# Side-chain changes in a minibinder against a Paenibacillus antitoxin domain protein

The target is an antitoxin Xre/MbcA/ParS-like toxin-binding domain-containing protein from Paenibacillus.

Target sequence: MFLLGYSFSRKTFKIKSTFFQIGFKRLKDELLIVGLGGYDVYFSEGIYMSMKELYLAEFNQGSWDSFVQLFEKSYLHVDPKWAECAEQRGIPADISKVILVEMGEYALRWIDMKVPALGDESPASYLEYGDTNALRAAIMRMPR

Starting binder: DKERIMLMKIVNYLQWVLYTIEISDHPKFNPKRIRNRLKEILEILEKIKDGSEYKEQIEIIIEMTKFLIEALQ

Folding the sequences together gives this model.
Amino acid sequence: MFLLGYSFSRKTFKIKSTFFQIGFKRLKDELLIVGLGGYDVYFSEGIYMSMKELYLAEFNQGSWDSFVQLFEKSYLHVDPKWAECAEQRGIPADISKVILVEMGEYALRWIDMKVPALGDESPASYLEYGDTNALRAAIMRMPR
Amino acid sequence: DKERIMLMKIVNYLQWVLYTIEISDHPKFNPKRIRNRLKEILEILEKIKDGSEYKEQIEIIIEMTKFLIEALQ
Repeated sequence: MFLLGYSFSRKTFKIKSTFFQIGFKRLKDELLIVGLGGYDVYFSEGIYMSMKELYLAEFNQGSWDSFVQLFEKSYLHVDPKWAECAEQRGIPADISKVILVEMGEYALRWIDMKVPALGDESPASYLEYGDTNALRAAIMRMPR
Repeated sequence: DKERIMLMKIVNYLQWVLYTIEISDHPKFNPKRIRNRLKEILEILEKIKDGSEYKEQIEIIIEMTKFLIEALQ
């Protein structure tokens, strides 16, 4: 895969990426109403939306089940050692099936990495705190 | 508010796209399909911008979307 102006494009893109992160923070603060501007609030009227709540609101079990089925054939070729490691780490089997097919062994590192689109939390943090369906919805939103 | 939620989802998608580009060595992705999706998003944003109470935010989102489209050529 060739990027536009390999070395130059990466530097220019990295500078813009930093500006994007500042912009994303501003946009999330202004659109997500993280508890400051959202005092329309009274508890029956205005409920704040975190990234986890955005994902959870989108989660649909049938959609997830159908999505996972797309990975069944490819999963047959996943190295059994990776699957065993994922199981030992407590990653739900349906989640591990998807991420191992898409990322291979890298999935086992990715699970512990902070991801900006997860609110700078790791997938493992989502699992640890019981936000598993929010993580499933987040995985479905990853660009492909 | 439906428009606000839609804008939040678009921002979230842009954040995923940026992330995917930054780590492209590992995850699979289809640049043409993502670029086409971004073009669809851009059309929606341009249509609603001038009538929206979120005009300033939409203008920022448009700039980000255009940059990502360019990056995926």

Every structure and outcome here is a computed prediction, not a laboratory measurement.

## 1. K9S/L14M

With K9S/L14M, predicted binding gets far worse. In the binder's first helix, Lys9 forms a salt bridge with target Glu58 and packs against Leu54; serine is too short for either. Met14 keeps leucine's contact with target Phe24. Losing lysine is the likelier cause, though the mutations are not tested separately. The starting design remains the running best.

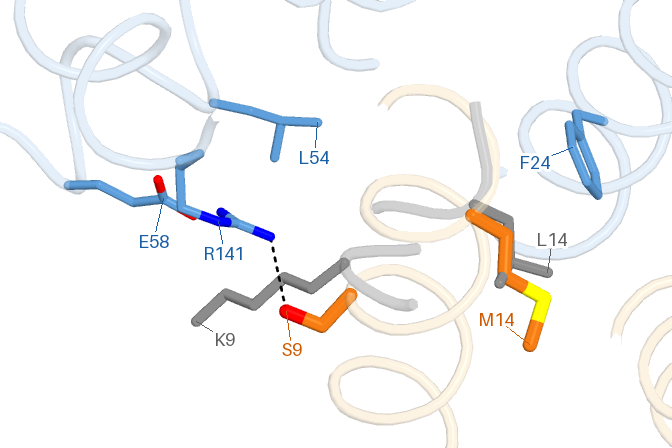
K9S/L14M near target Phe24, Leu54, Glu58 and Arg141, with old side chains gray, new ones orange and target residues blue. Dashes in these pictures mark polar contacts in a single prediction; the discussion ignores those that don't recur across predictions.

## 2. F67T

F67T probably makes little difference to predicted affinity. In the third helix, Phe67 lies against target Phe13, Lys16 and Phe20. Threonine loses Phe13 but keeps the others, suggesting that the ring is dispensable. The mutation is not kept.

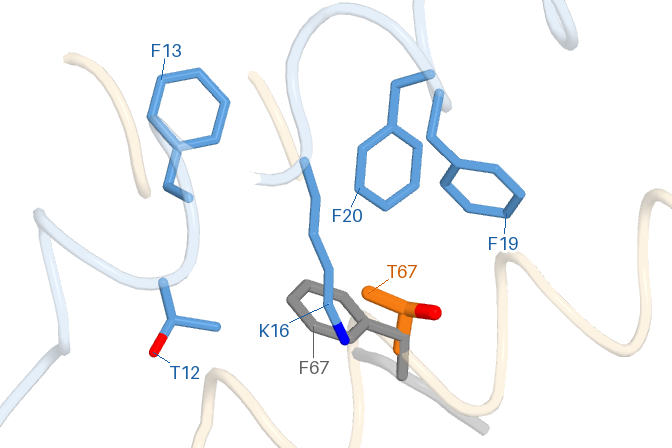
F67T beside target Phe13, Lys16 and Phe20.

## 3. E22D

The E22D variant's modelled grip is about as tight as before. Shortening this first-helix acid trades a hydrogen bond to target Ser17 for a salt bridge with Lys14 and a backbone hydrogen bond to Arg10. The exchange appears even, and Glu22 stays.

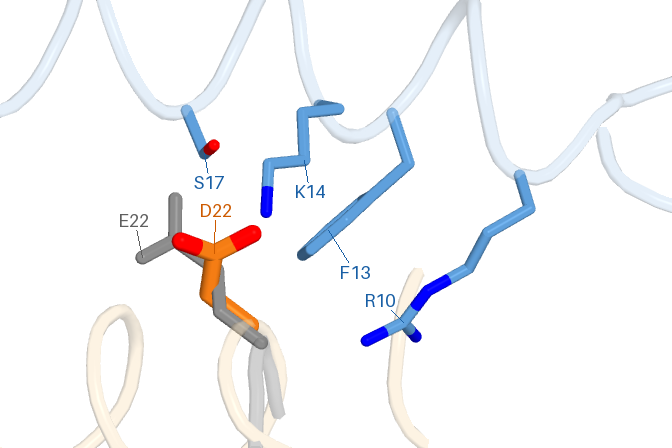
E22D with target Arg10, Lys14 and Ser17.

## 4. T20Y

The T20Y variant is predicted to bind less tightly than the running best. Thr20, in the first helix, only grazes target Pro143, whereas tyrosine packs against it. However, binder Lys9 loses its packing against target Glu58 and sits near the like-charged Arg141, which may outweigh the gain. Thr20 stays.

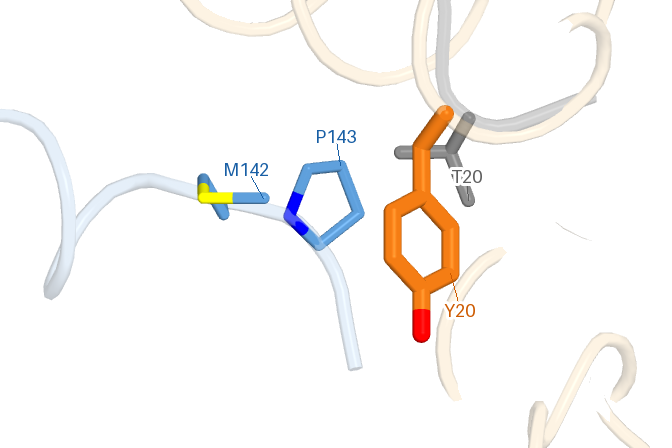
T20Y beside target Met142 and Pro143.

## 5. Y13L

With Y13L in place, the binder is expected to bind far worse. First-helix Tyr13 rests on target Pro143, and aromatic rings stack well against proline. The leucine variant cannot be placed reliably on the target, so the ring's importance is only an inference. Tyr13 stays.

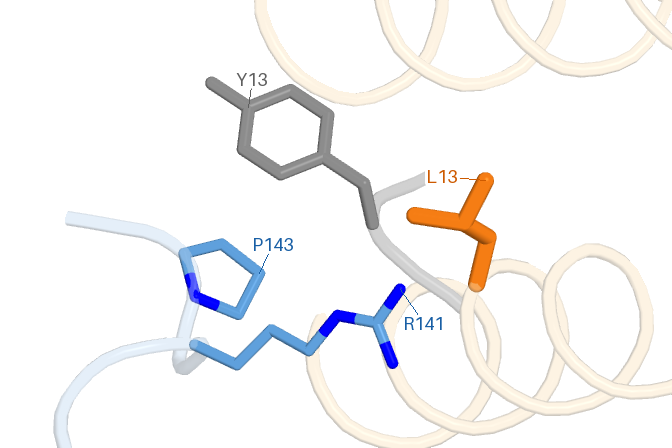
Y13L near target Arg141 and Pro143.

## 6. M8L/L18H

Should the binder carry M8L/L18H, its predicted affinity rises. Both sites are in the first helix. Leu8 keeps methionine's contact with target Leu31 but loses Leu32. His18 still touches target Phe13 and Phe24, and exchanges Ser17 for Phe20. Its ring may suit this aromatic patch, but neither mutation can be credited alone. This candidate becomes the running best.

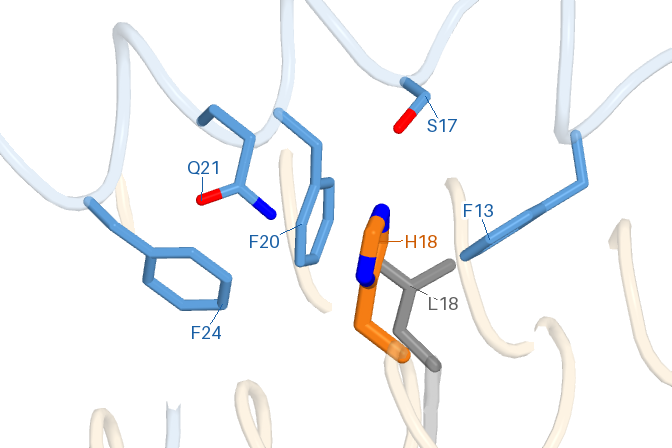
L18H among target Phe13, Ser17, Phe20, Gln21 and Phe24.

## 7. Y19W/T20G

When it comes to Y19W/T20G, predicted binding gets worse. First-helix Tyr19 hydrogen-bonds to target Trp110 and packs against Val115 and Pro116. Tryptophan gives up these interactions to lie against Trp110 and Met142. Gly20 makes no lasting contact and may also destabilize the helix. Either could be responsible, and both are discarded.

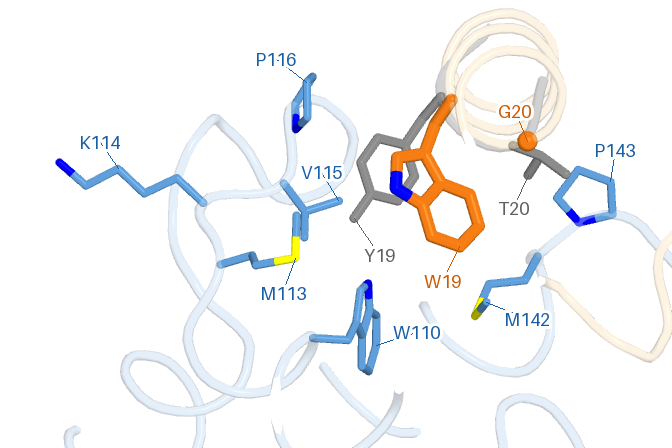
Y19W/T20G near target Trp110, Val115, Pro116, Met142 and Pro143.

## 8. P27V

P27V brings a predicted affinity gain. In the loop after the first helix, Pro27 merely brushes target Glu102 and Met103. Valine packs against Met103, and binder Lys9 regains a backbone hydrogen bond to target Arg141. Better hydrophobic contact or a less constrained loop could explain the gain. The running best now includes Val27.

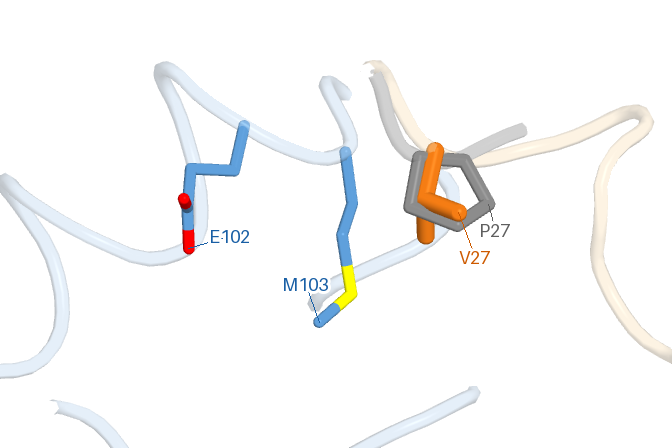
P27V beside target Glu102 and Met103.

## 9. E22M

The E22M variant's computed grip is essentially unchanged. Glu22 in the running best packs against target Phe13, and so does methionine. The acid's charge therefore seems unnecessary, but methionine offers no advantage and is not adopted.

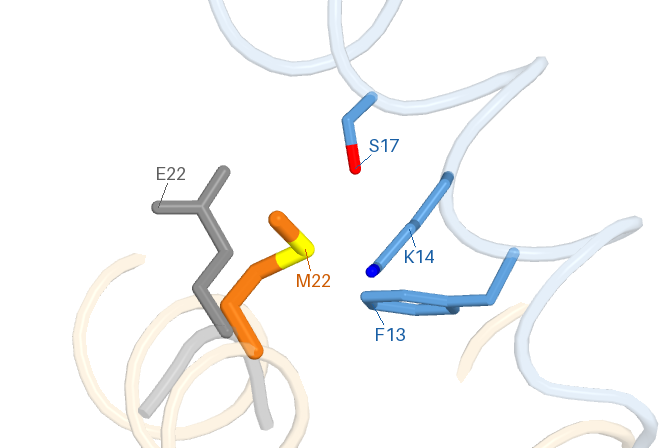
E22M with target Phe13, Lys14 and Ser17.

## 10. R33S

The R33S variant is expected to bind about as well as the running best. Second-helix Arg33 hydrogen-bonds to the backbone of the target's terminal Arg144, which serine scarcely reaches. Water may readily replace a bond at a chain end. Arg33 stays.

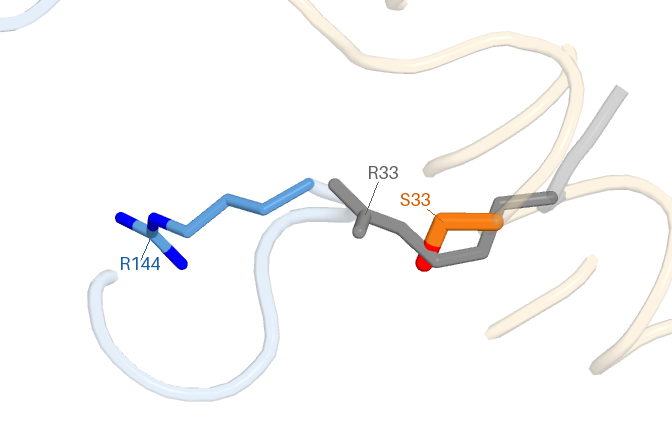
R33S near target Arg144.

## 11. E70M

With E70M in place, predicted binding is much the same. Near the end of the third helix, Glu70's salt bridge with target Lys16 gives way to methionine packing against Phe8. The polar and hydrophobic contacts seem interchangeable, and Glu70 stays.

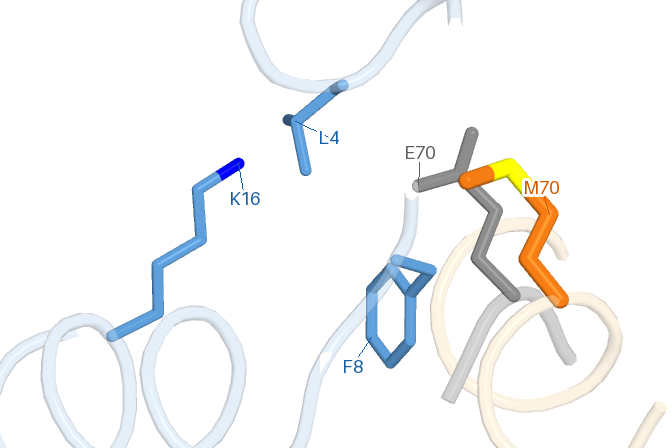
E70M near target Leu4, Phe8 and Lys16.

## 12. Q57I

Should the binder carry Q57I, its predicted affinity holds steady. Third-helix Gln57 touches target Leu27, and isoleucine reaches Leu31 as well. The extra hydrophobic contact brings no evident benefit, so it is not carried forward.

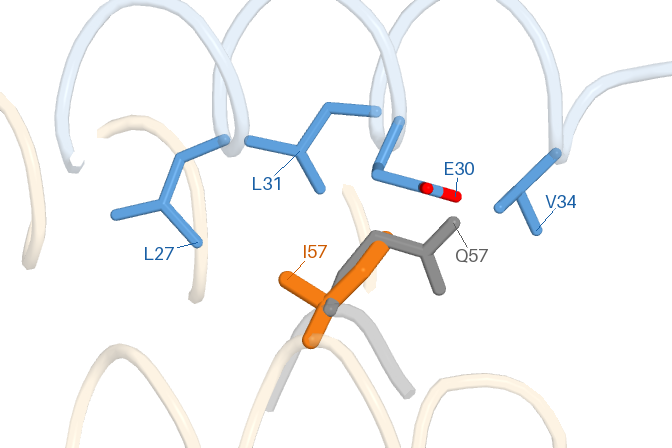
Q57I beside target Leu27, Glu30 and Leu31.

## 13. N12D

With N12D, predicted binding gets better. First-helix Asn12 packs against target Met51 and Tyr55 and hydrogen-bonds to Tyr55. Aspartate keeps all this and adds salt bridges to target Lys28 and Arg141, while binder Leu8 gains contact with target Lys28 and Met51. Because the shape hardly changes, the negative charge is the likely cause. This candidate becomes the running best.

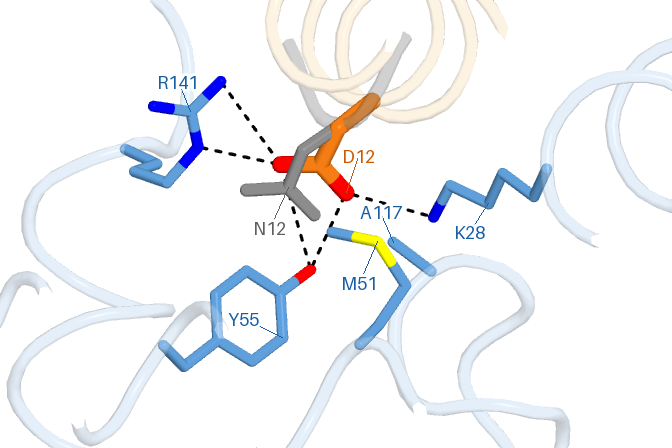
N12D among target Lys28, Met51, Tyr55 and Arg141.

## 14. L8M/D12N

L8M/D12N, which restores two starting residues, brings a predicted affinity loss. Asn12 hydrogen-bonds to target Tyr55 and Arg141 but cannot form salt bridges. Met8 touches target Leu31 and Leu32, whereas leucine now also reaches Lys28, Met51 and Leu54. The result fits the value of Asp12 but leaves Leu8's own contribution unresolved. Leu8 and Asp12 stay.

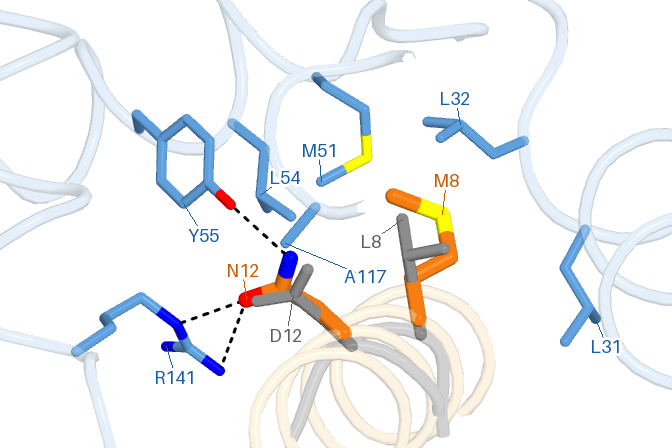
L8M/D12N with target Leu31, Leu32, Met51, Tyr55 and Arg141.

## 15. I34V/I44L

The I34V/I44L variant's modelled grip is about the same as before. In the second helix, Val34 keeps isoleucine's contact with target Pro143 but loses Arg144. Position 44 has no consistent target contact with either side chain. These conservative swaps appear tolerated, but neither is kept.

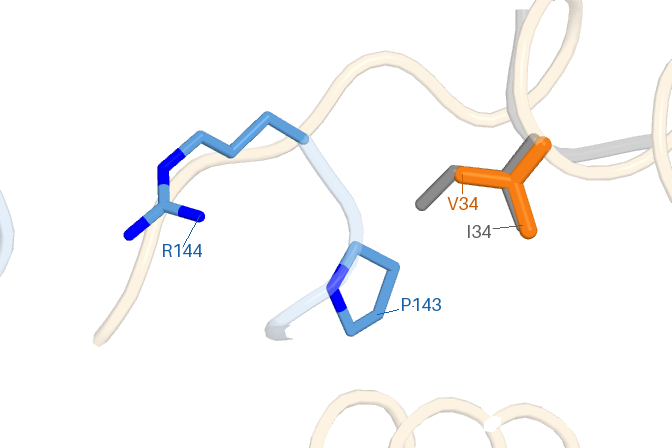
I34V beside target Pro143 and Arg144.

## 16. I5A/E70N

The I5A/E70N variant is predicted to bind about as tightly as the running best. Early in the first helix, Ile5 touches target Tyr48, while alanine touches Gly46 instead. Glu70 has no stable target contact in the current running best, and asparagine meets target Phe8. Both sites seem peripheral, and neither mutation is adopted.

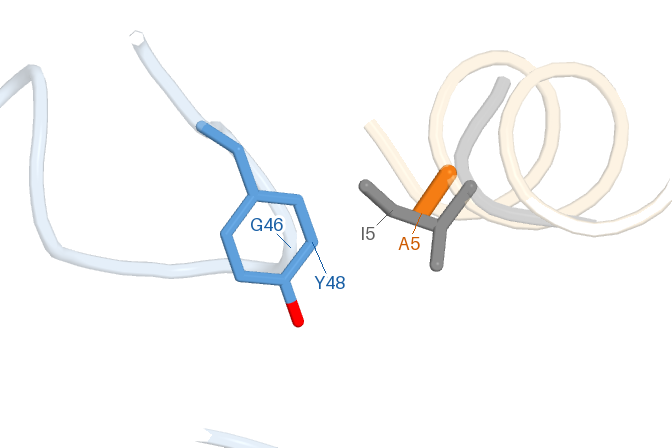
I5A near target Gly46 and Tyr48.

## 17. F67K

With F67K in place, predicted binding stays about level. Lysine retains contact with target Phe20, presumably through its aliphatic stem, but loses Phe13 and Lys16. As with threonine, removing the ring seems to cost little. The running best is unchanged.

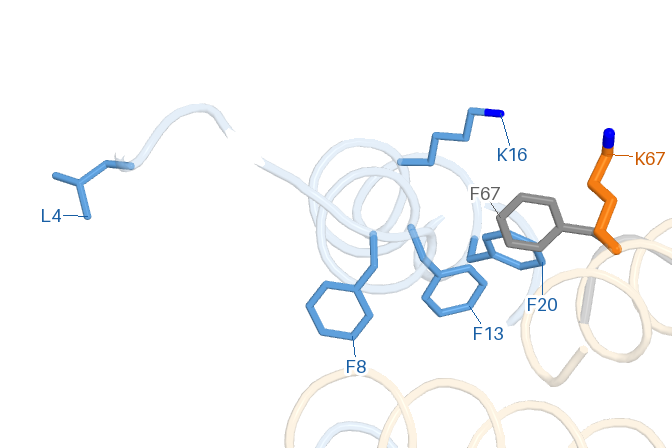
F67K near target Phe13, Lys16 and Phe20.

## The final design

The best design overall is candidate 13, which carries M8L/N12D/L18H/P27V and is predicted to bind far better than the starting design.

Final binder: DKERIMLLKIVDYLQWVHYTIEISDHVKFNPKRIRNRLKEILEILEKIKDGSEYKEQIEIIIEMTKFLIEALQ

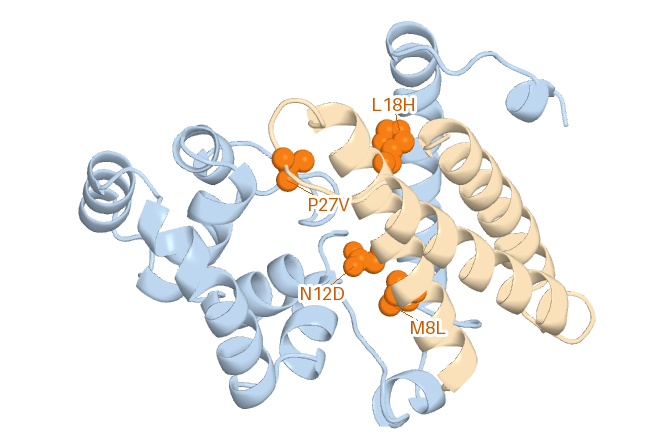
The final complex, with the target pale blue, the binder pale orange and side chains that differ from the start shown as orange spheres.

## What this target wants from a binder

The predictions favor an interface carried by the binder's first helix. Position 12 is best served by aspartate, bridging target Lys28 and Arg141. Position 13 appears to need an aromatic ring against target Pro143. A long, positive side chain at position 9, reaching target Glu58, and tyrosine at position 19, bonding to target Trp110, also look worth preserving, although each is changed only alongside another residue.

Leu8 and His18 are favored as a pair. In the final model, Leu8 fills a largely hydrophobic patch around target Leu31 and Met51, while His18 lies among the target's phenylalanines and hydrogen-bonds to its Ser17 and Gln21. Valine is favored over proline at loop position 27, although its contact with target Met103 does not persist in the final model. Binder Gln15, Trp16 and Met64 make extensive contacts but remain untested.

The predictions argue against leucine at position 13, tyrosine at position 20, and the K9S/L14M, Y19W/T20G and L8M/D12N combinations. Binder positions 5, 22, 33, 34, 44, 57, 67 and 70 tolerate the substitutions tried without a predicted gain, so an added contact is not enough by itself to make a better design.